The surface this nanobody covered on its target, a bacterial Sel1 repeat family protein, was mostly helical, with exposed aliphatic and aromatic side chains bordered by loops. CDR3 lay across the helices, CDR1 met helix and loop residues, and CDR2 gathered around a loop glutamate. All structures and outcomes here were computed, and none was tested experimentally.

Target: MNKRDLFFSLAILAASVAHAAPAETACTPQAIAALESQAAQGDSRAQYWLGTQLELGECGTKDPQRANSLLQQSAAKNFPPAVHVLGIMLRRDGKDAEALKYFERSAELGFQHGFADMGFTYGLRDSPVRDAILSYAWLTLAISRESKAPLQGYLETTRAKITRALSEAELVSAKSVAEKLSARFSSIPAWVDNQ

Starting nanobody: QVQLQESGGGLVQAGGSLRLSCTTSGFTFSPYAMSWFRQAPGEEREFVGEIRWASGKTRYADSVKGRFTISRDNAKNTFYLQMNSLKTEDTAVYYCARIPLLSLLGPYALASAPWGQGTQVTVSS

A model of the two together, with the target as the first chain:
Amino acid sequence: MNKRDLFFSLAILAASVAHAAPAETACTPQAIAALESQAAQGDSRAQYWLGTQLELGECGTKDPQRANSLLQQSAAKNFPPAVHVLGIMLRRDGKDAEALKYFERSAELGFQHGFADMGFTYGLRDSPVRDAILSYAWLTLAISRESKAPLQGYLETTRAKITRALSEAELVSAKSVAEKLSARFSSIPAWVDNQ
Amino acid sequence: QVQLQESGGGLVQAGGSLRLSCTTSGFTFSPYAMSWFRQAPGEEREFVGEIRWASGKTRYADSVKGRFTISRDNAKNTFYLQMNSLKTEDTAVYYCARIPLLSLLGPYALASAPWGQGTQVTVSS
């Protein structure tokens, strides 16, 4: 498992109404102005799309300070992809403890990526937050909430690698923590992007 | 959910041309790139090229630069890989994928990207 650099290894690996879609035709002044207007009106999806475009420099010069502000505004409205991507950006910068807070919050919103990234982040071999018991427990919860069989298999393989780092006593503890996490999230429905 | 279908594969002589299509449908919650990958028998899947949906910016693996071109037709939700000057080493199963741009920081994000079923391209000498 490569640590913080996997983000840019695109080799793997390797998604009715797409009406936030001004971003898909995106770099005309007209499309940008529409996205800007929607974001200024507080539309959390528009704030997310505009923020990610400014972070990446999709239509011109990057504006990371404004990108972060827009992503924070979107996350303040509990748009789960925005909450999660703030965690991703923090982990990219080596701020793993802060990233865990965002991933956990996105999991509380029902976002599947949040559950998985809690498990992965606790499992990072070179991270000060590494905790194989918590990694096992969060991966177990992520597996139970995953609906796609190939992704379940991927998560199970990852958990098996973490299991090899656990003593028998630690594995008993990890399973007990997993049960507590499952109970904690039992009433939280999966988030579905219906917009 | 996002669904992807590749088409346009087949048998072609070296030096020839072929155009692959990838039709996408379904919802997305993030900006993304549409990417082409290929896999020869016994080898790992390798990146071929991508087009960023919002900007239309493209990039390509060195092995295909100048020979392959990616384009899109937004009205049809379709992405194309135009392959020119084909070589026998281009023989592979070609896959399209939708890759979320910011969520590529971790292996789950990459593993969760939707992939097509693949289309075979065979280049004969």

Numbering is sequential along each chain and follows no antibody scheme. Each swap was made on the template, the best design up to that point.

## R98Y

Binder R98, at the base of CDR3, had no steady target contact. Compared with the template, the R98Y mutant was predicted to bind worse. It could not be placed reliably, so contacts offered no explanation; perhaps arginine supported the loop.

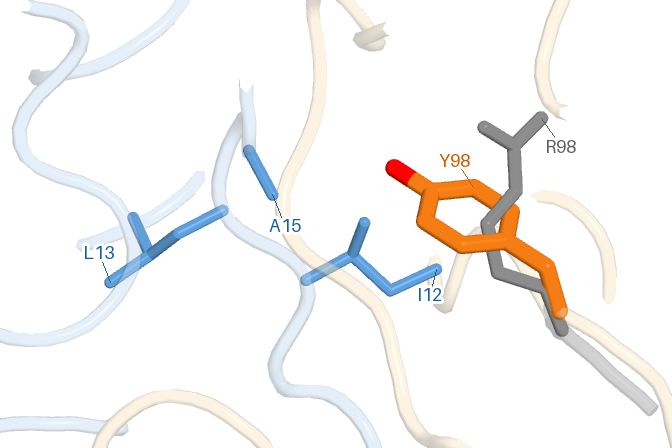
R98Y with target I12, L13 and A15, showing the old side chain in gray, the new in orange and target residues in blue. Here and below, any dashes link polar atoms that lie close in one sampled model; the description keeps to bonds found in a majority of the models.

## T28V

In CDR1, T28 rested against target W49. Applied to the template, T28V was neutral for predicted binding. Valine only grazed target A23, but binder P31 reached target L56 as the nanobody shifted, possibly compensating.

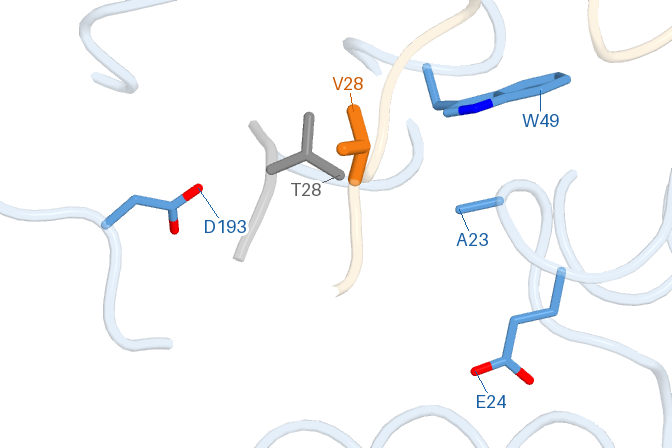
T28V with target A23, E24, W49 and D193.

## P31V

P31, also in CDR1, lay against target W49 and T52. What P31V did, basically, was leave computed binding as it was. Valine met target Q53 and E58 instead, apparently an even trade.

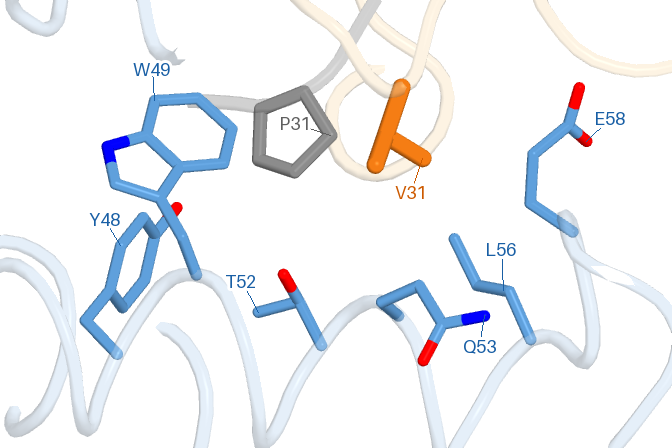
P31V with target W49, T52, Q53 and E58.

## L110R

CDR3's L110 made no lasting contact with the target. Swapping it, as L110R, tended to leave predicted binding alone. Arginine found no partner either, which probably explains why the charge was tolerated.

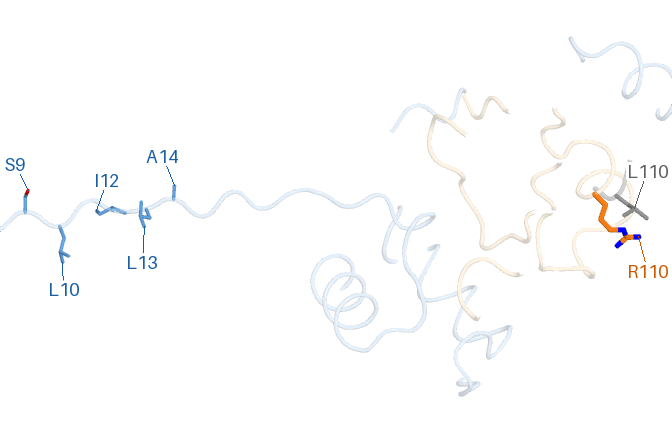
L110R with target S9, L10, I12 and L13.

## S103F

Binder S103, in CDR3, also lacked a steady partner. Mutant S103F behaved in the model as the template's equal. The ring reached target H84, but the added contact brought no net benefit.

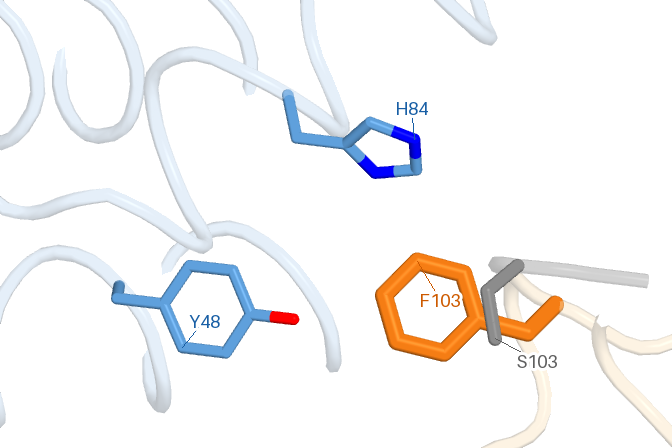
S103F with target Y48 and H84.

## S55F

CDR2's S55 sat against target E58, hydrogen-bonding to it through both backbone and side chain. Set against the template, S55F was predicted to bind worse. No dependable binding geometry emerged. Phenylalanine has no hydroxyl to offer a carboxylate, and its bulk may have crowded the site.

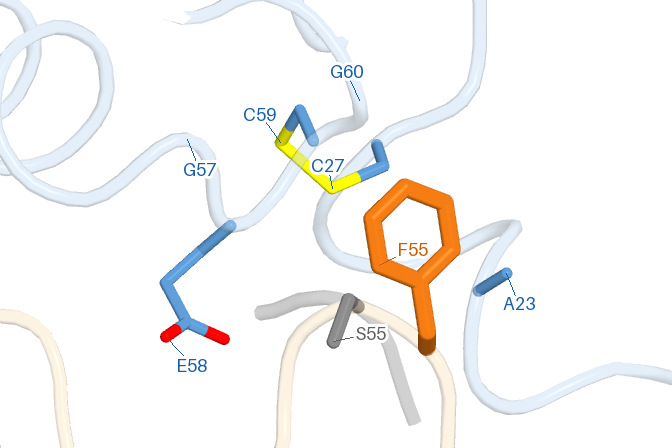
S55F with target G57, E58 and C59.

## S112V

S112, late in CDR3, touched target L151. On the template, S112V disfavored predicted binding. Valine might seem a natural neighbor for leucine, yet the complex could not be modelled with confidence. Its branching may have suited the loop poorly.

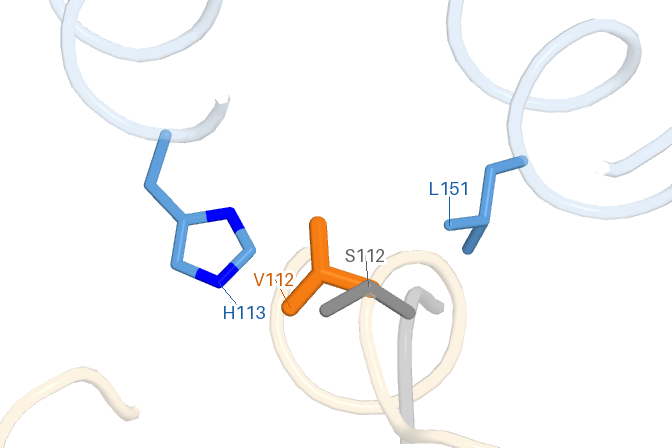
S112V with target H113 and L151.

## G106S

In mid-CDR3, G106 only brushed target R91. What G106S did was boost predicted binding greatly, and this mutant became the template. Serine lay against target I88 and hydrogen-bonded to D117. As the nanobody shifted, its L105 backbone bonded to target R91 and its P107 met target F120, so the gain probably involved reseating the loop.

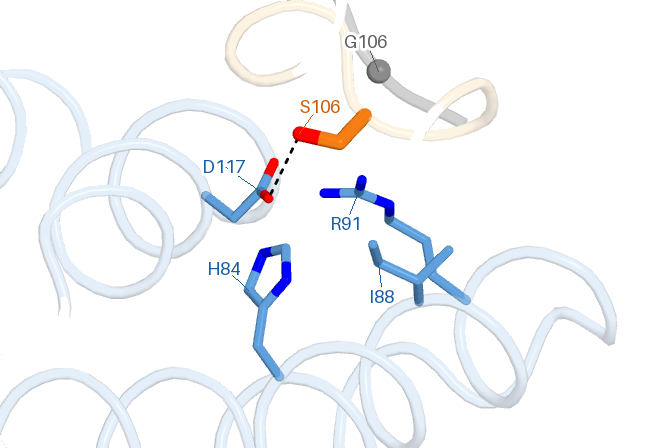
G106S with target H84, I88, R91 and D117.

## S106N

Binder S106 now engaged target I88 and D117. Consider S106N, which sharply worsened computed binding. Asparagine kept both contacts, but the nanobody moved, losing the bond from its L105 backbone to target R91 and the contacts of its F29 with target Y48 and F79. Fitting a longer side chain to the same partners may have displaced the rest.

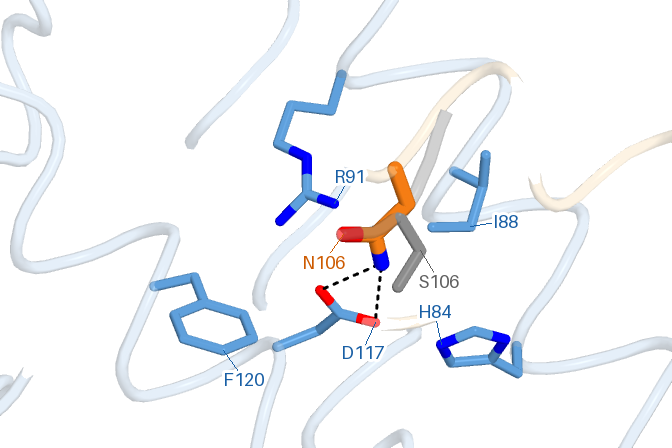
S106N with target I88, R91, D117 and F120.

## F27Y

CDR1's F27 leaned on target P22. Mutant F27Y was modelled as binding about as well as the template. Tyrosine lay against target Q195 instead, suggesting that either loop contact would serve.

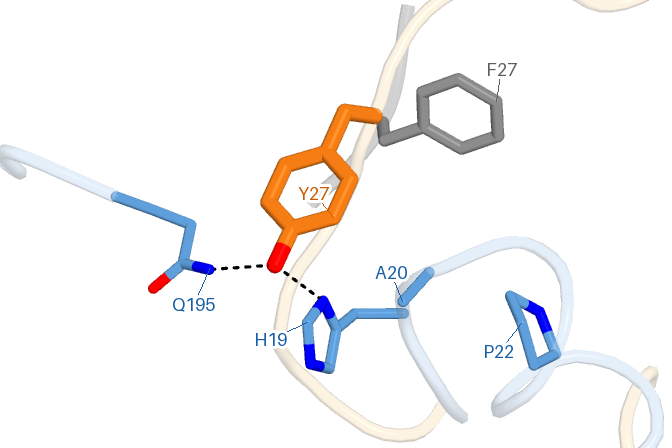
F27Y with target H19, A20, P22 and Q195.

## Y108N

CDR3's Y108 nestled among target Q112, H113, A116, L151 and L155, and hydrogen-bonded to E146. Weighed against the template, Y108N had poorer predicted binding. Asparagine touched target F120 and Y154 instead, and was probably too small to fill the ring's place.

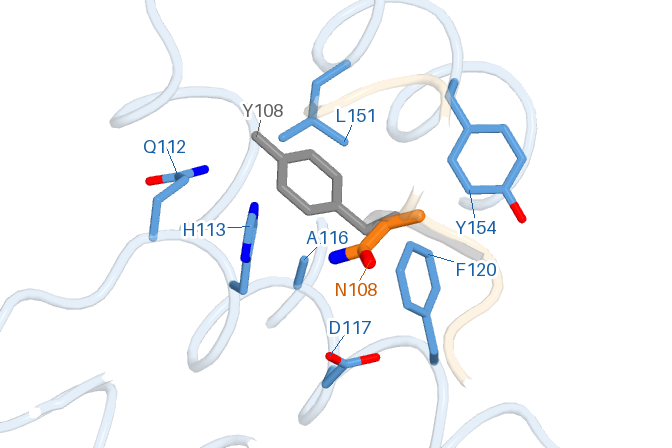
Y108N with target H113, A116, F120, L151 and Y154.

## F29D

In CDR1, F29 contacted target R45, Y48 and F79. Introduced into the template, F29D was predicted to be binding-neutral. Aspartate formed a salt bridge with target R45, which plausibly offset the lost aromatic packing.

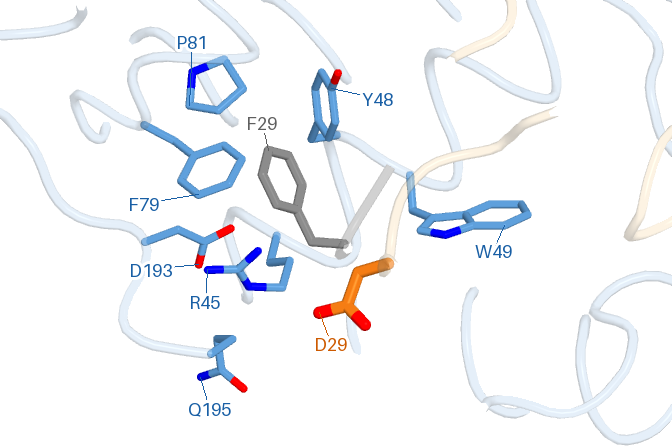
F29D with target R45, Y48 and F79.

## Y108F

Y108F removed just the hydroxyl through which binder Y108 bonded to target E146. Its effect was to reduce predicted binding. The ring kept much of its packing, including target H113, A116, L151 and L155, so the hydroxyl likely mattered, although CDR1 contacts also changed.

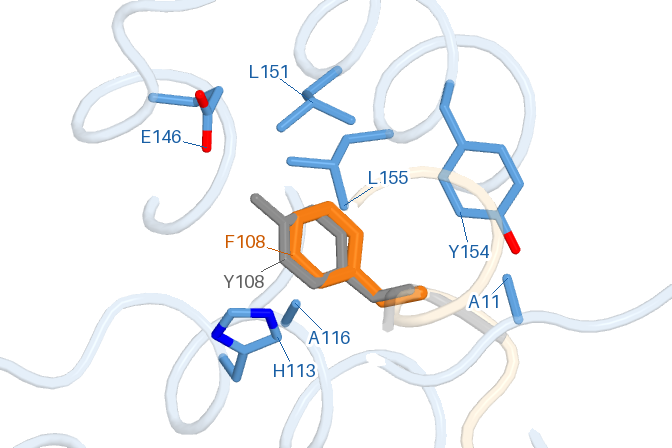
Y108F with target H113, A116, E146, L151 and L155.

## Y108H

Y108H put a smaller, polar ring where the binder's tyrosine reached target E146 and L151. This swap tended to worsen modelled binding. Histidine hydrogen-bonded to target H113 and E146, but neither it nor binder S112 retained contact with L151. Hydrogen bonding apparently could not replace tyrosine's full fit.

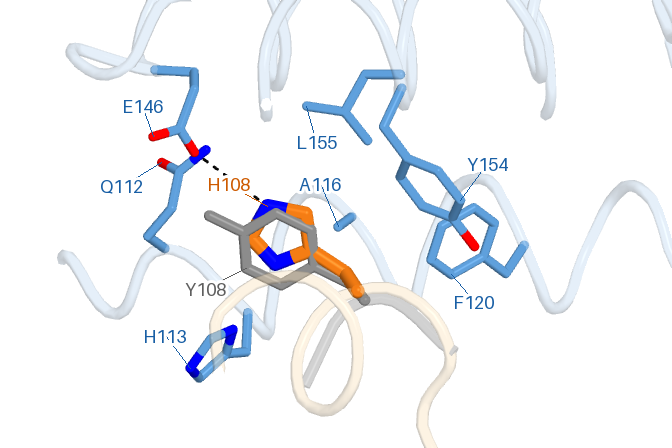
Y108H with target H113, A116, F120, E146 and L155.

## S106R

The template's S106 still touched target I88 and bonded to D117. Mutant S106R behaved as an improved binder in the prediction and became the template. Arginine itself held no steady target contact. The loop traded partners, with the binder's S103 backbone bonding to target R92 and its L104 meeting R91, while its L105 lost both. The benefit therefore seemed indirect, through how CDR3 settled.

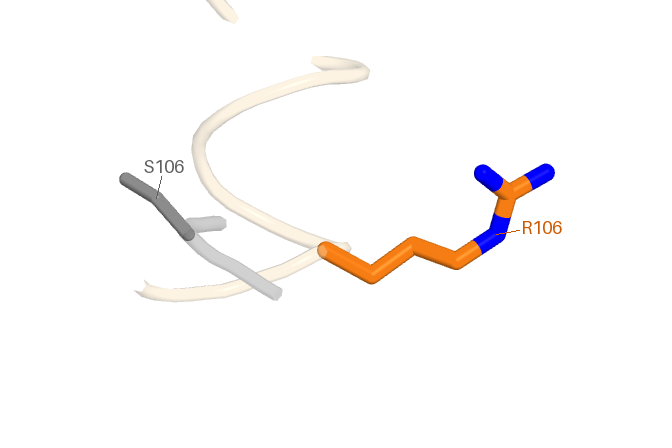
S106R with the old binder laid onto the new pose and no target residue near enough to draw.

## A109S

CDR3's A109 had no persistent target contact. Against the template, A109S was predicted to bind far worse. Serine made no steady contact either, yet binder S103, L104 and P31 lost their respective contacts with target R92, R91 and L56. Alanine may have helped maintain the loop's shape.

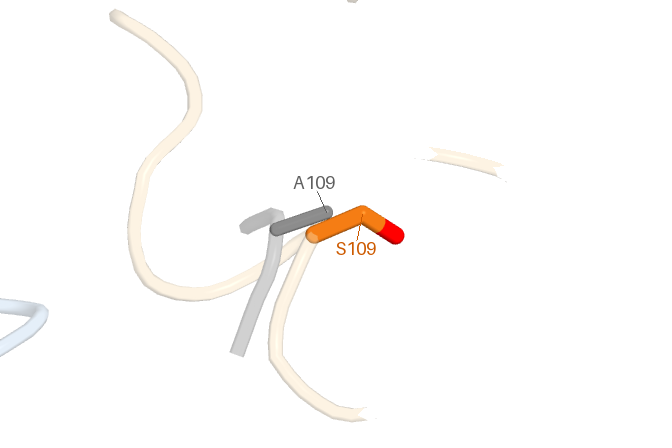
A109S, with no target residue near enough to draw.

## What the target wants

The best design differed from the start only by G106R, reached through serine. Its predicted binding was far better than the starting nanobody's, with moderate confidence in the interface.

Final nanobody: QVQLQESGGGLVQAGGSLRLSCTTSGFTFSPYAMSWFRQAPGEEREFVGEIRWASGKTRYADSVKGRFTISRDNAKNTFYLQMNSLKTEDTAVYYCARIPLLSLLRPYALASAPWGQGTQVTVSS

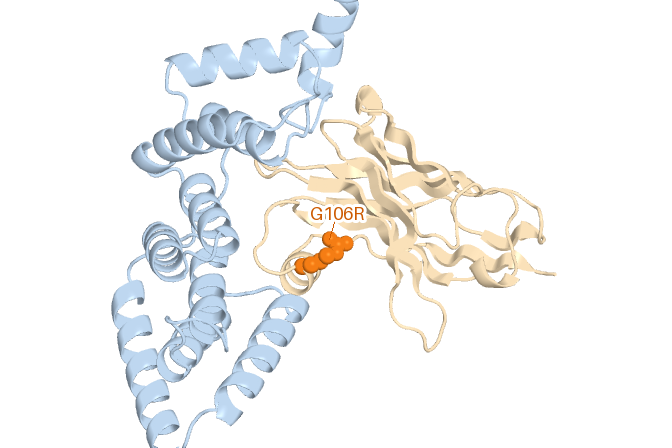
The final complex, with the target pale blue, the binder pale orange and the side chain changed by G106R as orange spheres.

The predictions favored a hydrophobic CDR3 spread over the helices: binder L101 and L102 on target L56, binder L104 and L105 on target F103 and F120 respectively, and binder P107 and A111 on target Y154. At binder 108 they preferred tyrosine, combining a large ring with a hydroxyl, which in the final complex bonded to target H113. In CDR2, positively charged R52 and small, polar S55 held target E58.

At binder 106, the predictions favored arginine, then serine, over glycine or asparagine, apparently through loop placement. CDR1 tolerated each swap tried without gaining from any. The changes to avoid were phenylalanine at binder 55, valine at 112, the replacements tried for Y108, and R98Y and A109S, which lowered predicted binding even though the original residues had no steady hold on the target.